Scientist: The target is a DUF4937 domain-containing protein from Lentzea: MLIKWVRCEVTDPAAFDRGQRGWGALAGLPGFLGQRGGWGEQGIAHVVAFWRSADDHAAFLAGPHDALAAAQRGTYGEIEVRLFEGDPALVASDLRCVTGEVVALEPSWTVPPAV

The starting binder is a nanobody, numbered sequentially along its chain: QVQLVESGGGLVQAGGSLRLSCAVSGRIFGLLPEGWFRQAPGKEREFVATIILFMKKTLYADSVKGRFTISRDTAKNMVFLQMNSLKIEDTALYYCAVSLTYSSRSVYSPSLYNYWGQGTQVTVSS

How does it sit?

Colleague: All structures and binding effects here are computed, not measured. The binder's CDR3 loop runs along a target strand, with Y102 and S104 making backbone hydrogen bonds to target V81 and I79. Binder F29 and L32 in CDR1 and F54 in CDR2 cover hydrophobic residues. Binder R27, K56 and R105 form salt bridges with target E85, D66 and E9, respectively.

Scientist: Each trial builds on the best design so far, the parent. What does I28->L + S104->H do?

Colleague: Binder I28 grazes target A54, while S104 hydrogen-bonds to target E78 and I79. Predicted affinity falls sharply, and no reliable pose emerges. Histidine may be too bulky beside the strand, though either change could be responsible.

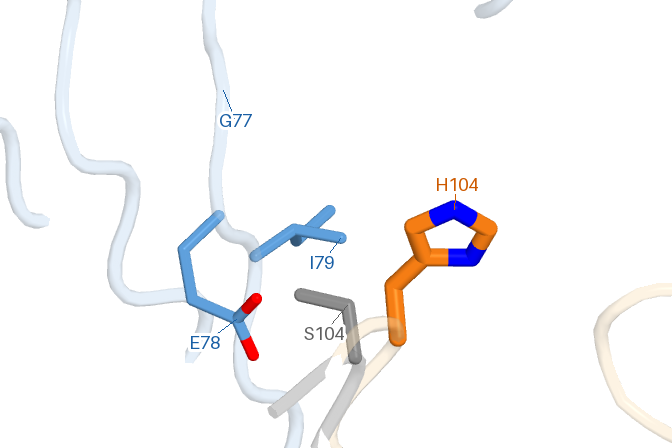
S104->H beside target G77, E78 and I79, with the old side chain gray, the new one orange and target residues blue. Throughout, dashed lines are the polar contacts of just the one model drawn; the text goes by what most predictions agree on, which may be fewer bonds.

Scientist: And F54->W + S103->D?

Colleague: Binder F54 rests on target L61 and V81, and S103 on target E80. Predicted binding is greatly reduced, leaving the placement uncertain. Tryptophan might crowd its site, or aspartate might repel target E80.

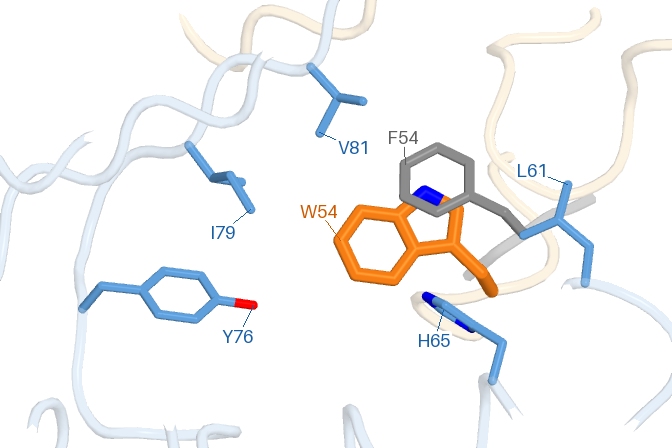
F54->W with target L61, H65, Y76, I79 and V81.

Scientist: What about G30->N + R105->M?

Colleague: Binder G30 has no consistent contact, while R105 pairs with target E9 and lies against target E78, hydrogen-bonding to it through the backbone. The predicted effect is strongly negative, with no dependable pose. Losing the salt bridge is a plausible cause, but replacing glycine could also strain CDR1.

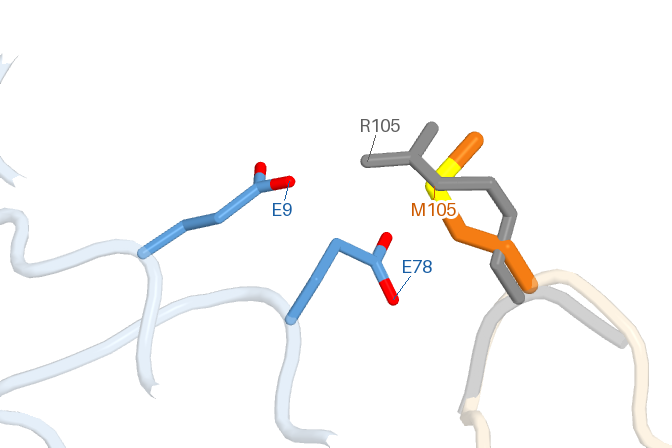
R105->M with target E9 and E78.

Scientist: How does F29->L + K56->R fare?

Colleague: Binder F29 touches target L2, A54 and L83, and K56 pairs with target D66. Predicted affinity rises, and this becomes the parent. L29 meets target L2, F84 and E85, and R56 keeps the salt bridge, although binder R27 loses its bridge to target E85. Leucine may fit better, or arginine may engage the acid better; the trial cannot separate them.

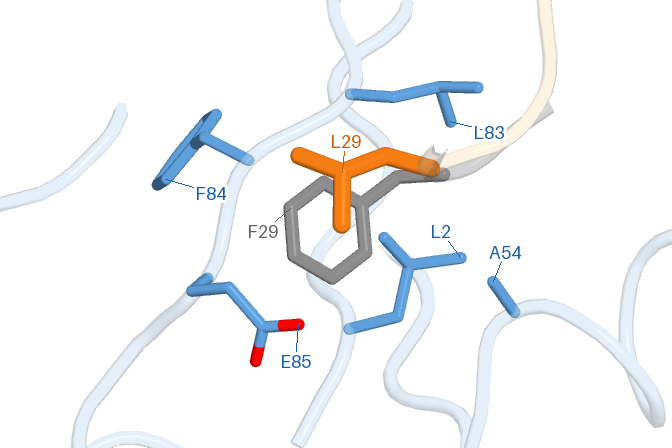
F29->L with target L2, A54, L83, F84 and E85.

Scientist: What does L100->S do?

Colleague: Binder L100 shares a backbone hydrogen bond with target L83. Predicted binding is improved, so the change is kept. Serine makes the same bond, and the contacts do not explain the gain.

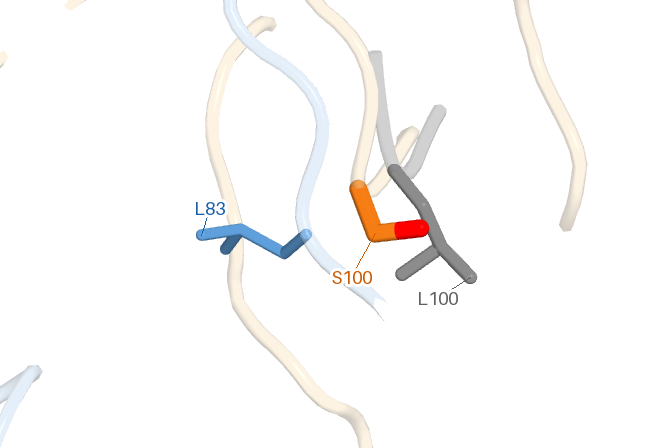
L100->S beside target L83.

Scientist: And L29->A + R105->S?

Colleague: Binder L29 now covers target L2, L83, F84 and E85, while R105 engages target E9 and E78. Predicted affinity falls steeply, and the binder cannot be placed reliably. Shortening both side chains probably sacrifices hydrophobic contact and a charge pair.

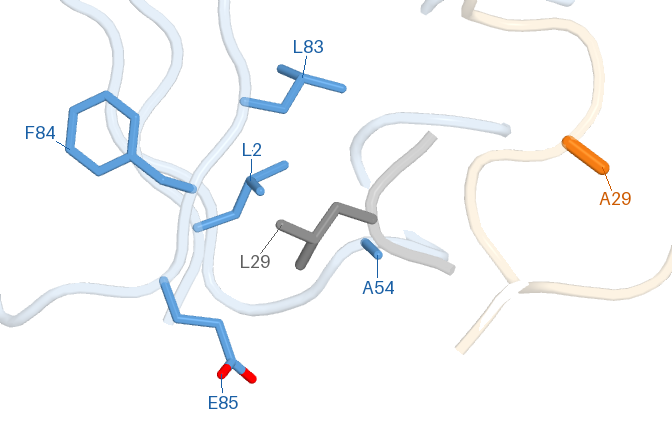
L29->A, overlaid on the parent's pose, with target L2, A54, L83, F84 and E85.

Scientist: What happens with T101->S?

Colleague: Binder T101 leans on target R82. The predicted effect is negative. Serine only brushes target V81 and R82, suggesting that threonine's methyl group supplies useful packing.

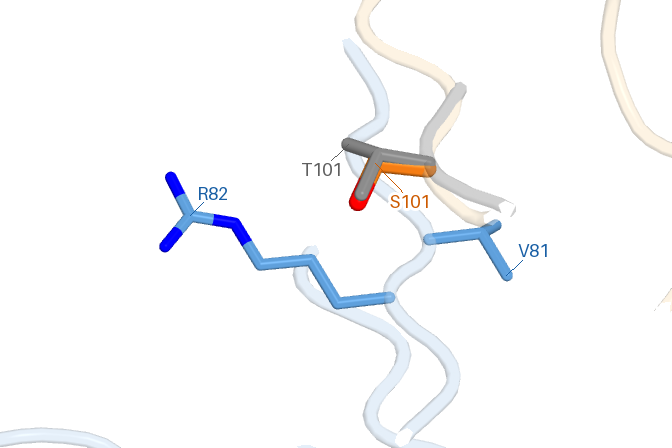
T101->S with target V81 and R82.

Scientist: How about M55->W + R105->Y?

Colleague: Binder M55 lightly touches target R73, Y76 and I79, and R105 bridges to target E9 while resting on E78. Predicted binding is much reduced, without a trustworthy pose. Tyrosine cannot supply arginine's charge, which may matter, and tryptophan's bulk may also interfere.

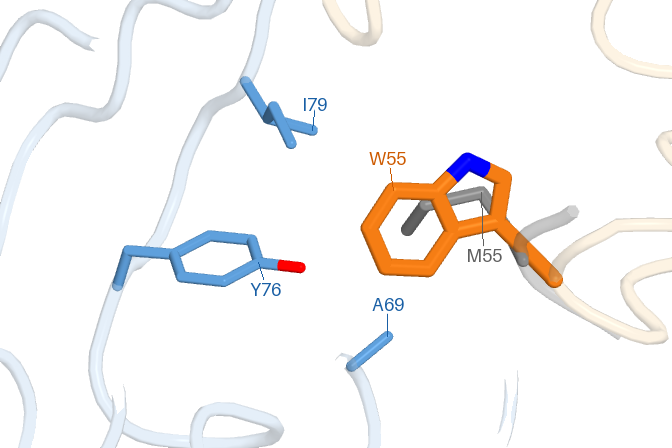
M55->W, overlaid on the parent's pose, with target A69, Y76 and I79.

Scientist: And Y102->R + S104->T?

Colleague: Both binder residues pair with the target strand's backbone; Y102 also lies against target I79, and S104 bonds to target E78. The predicted effect is large and negative, and the pose is unresolved. Losing the aromatic ring or adding a branched side chain could disturb the pairing.

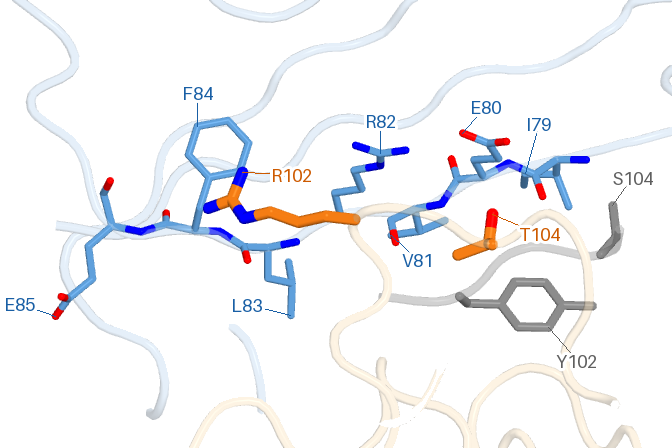
Y102->R + S104->T, overlaid on the parent's pose, with target I79 through E85.

Scientist: What comes of L29->P + E34->M?

Colleague: Binder L29 contacts target L2, L83, F84 and E85, whereas E34 has no lasting target contact. Predicted affinity rises, and both changes carry forward. P29 touches only target L83 and F84, and M34 stays off the interface, so contacts alone offer no explanation. Proline might stiffen CDR1, or methionine might suit the nanobody's own packing.

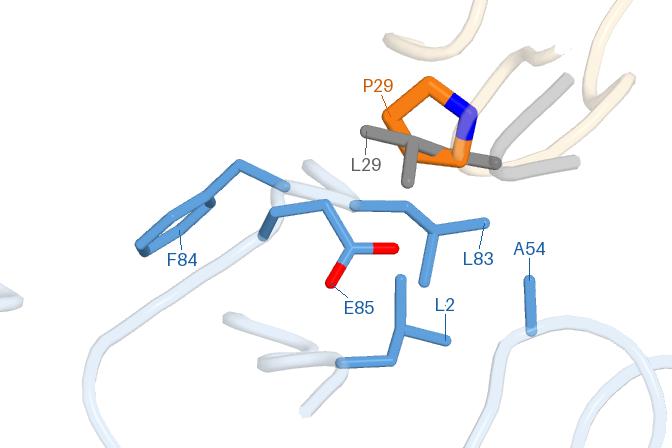
L29->P with target L2, A54, L83, F84 and E85.

Scientist: What about F54->Y + R105->N?

Colleague: Binder F54 sits against target L61, H65 and V81, and R105 holds target E9 and E78. Predicted binding is sharply reduced. In a shifted pose, Y54 hydrogen-bonds to target K4 but leaves H65, while N105 touches target E78 with no bridge to E9. The new hydrogen bond apparently fails to offset the losses.

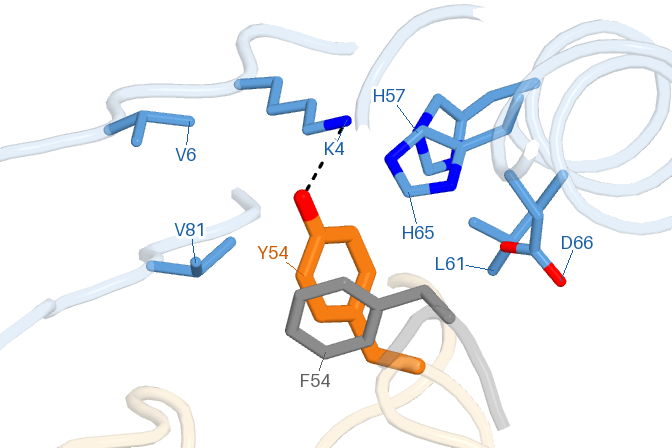
F54->Y with target residues including K4, L61, H65 and V81.

Scientist: And L32->N + S104->N?

Colleague: Binder L32 covers target V81 and L83, and S104 bonds to target E78 and I79. Predicted affinity falls a long way, and the binder shifts. N32 only skims target L83, while N104 bonds to the backbone of target G77 and I79 but no longer to E78. Binder P29 loses target F84, and Y102 moves its packing from target I79 to V81. A polar amide probably suits the hydrophobic patch poorly, and the larger residue at 104 may displace CDR3.

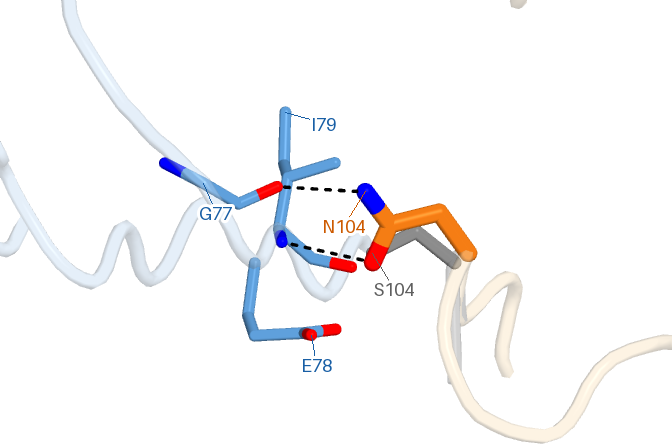
S104->N with target G77, E78 and I79.

Scientist: What does P33->T do?

Colleague: Binder P33 makes no regular contact with the target. Predicted binding is reduced. Threonine makes none either, although binder R56 gains a hydrogen bond to the backbone of target L61. The contacts leave the loss unexplained; proline may support the loop's shape.

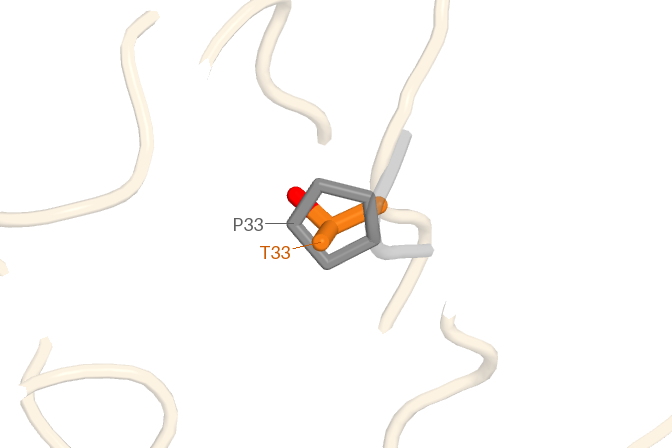
P33->T, with no target residue close enough to draw.

Scientist: How does F54->A fare?

Colleague: The binder's ring nestles against target L61, H65 and V81. The predicted effect is strongly negative, with no credible pose. This change stands alone, so it points directly to a need for the ring, probably to fill that largely hydrophobic site.

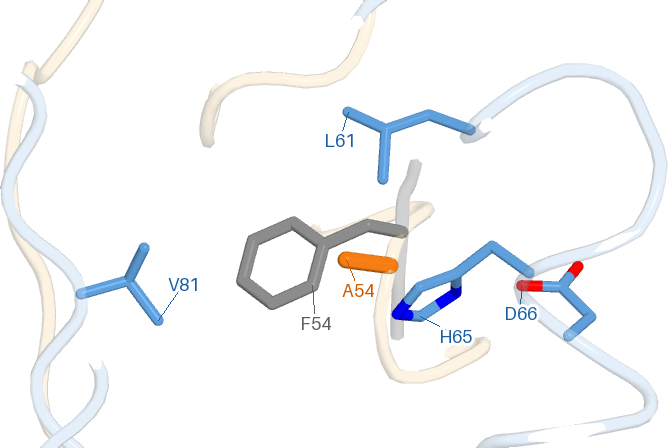
F54->A with target L61, H65, D66 and V81.

Scientist: And P29->F + T101->F?

Colleague: Binder P29 rests on target L83 and F84, and T101 now just grazes target V81 and R82. Predicted affinity falls greatly. The pose moves, with F101 against target R82 and F29 lacking stable contact. Binder I28 gains target L2, but L32 loses target V81, F54 loses target H65, and S100 loses its backbone bond to target L83. The added bulk may push the binder out of alignment.

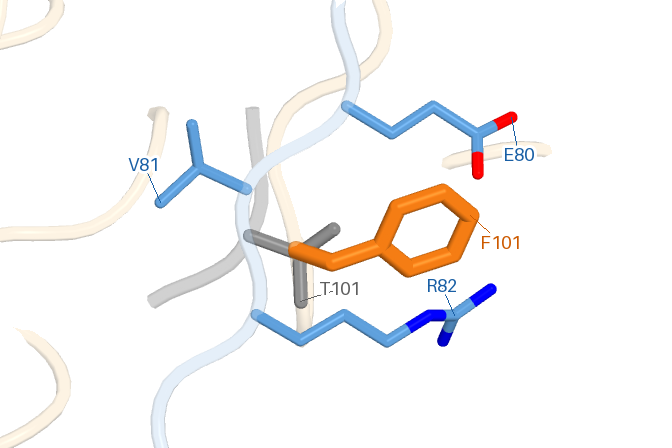
T101->F with target E80, V81 and R82.

Scientist: Which design is best overall?

Colleague: The one carrying F29->P + E34->M + K56->R + L100->S, whose predicted binding is greatly improved over the start, with a confidently modelled interface: QVQLVESGGGLVQAGGSLRLSCAVSGRIPGLLPMGWFRQAPGKEREFVATIILFMRKTLYADSVKGRFTISRDTAKNMVFLQMNSLKIEDTALYYCAVSSTYSSRSVYSPSLYNYWGQGTQVTVSS

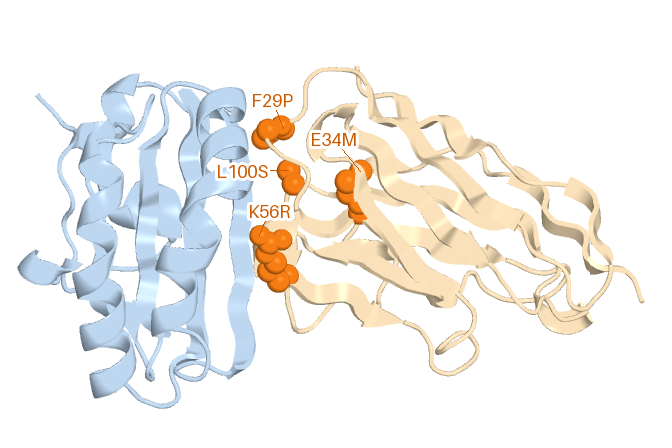
The final complex, with the target pale blue, the binder pale orange and side chains that differ from the start as orange spheres.

Scientist: What does this target want from a binder?

Colleague: The predictions favor a CDR3 that pairs with the target strand, joining the backbones of binder S100, Y102 and S104 to target L83, V81 and I79. Serine is preferred over leucine at binder position 100, and threonine over serine at 101. Nonpolar side chains surround this pairing: binder F54 on target L61, H65 and V81, L32 on target V81 and L83, and compact P29 on target L83 and F84. Binder R56 and R105 supply positive charges for target D66 and E9.

The predictions argue most directly against removing the ring of binder F54, trimming T101 or swapping P33 for threonine. They also disfavor enlarging binder S104, making L32 polar or neutralizing R105, though that evidence, like the support for P29, M34 and R56, comes only from paired changes.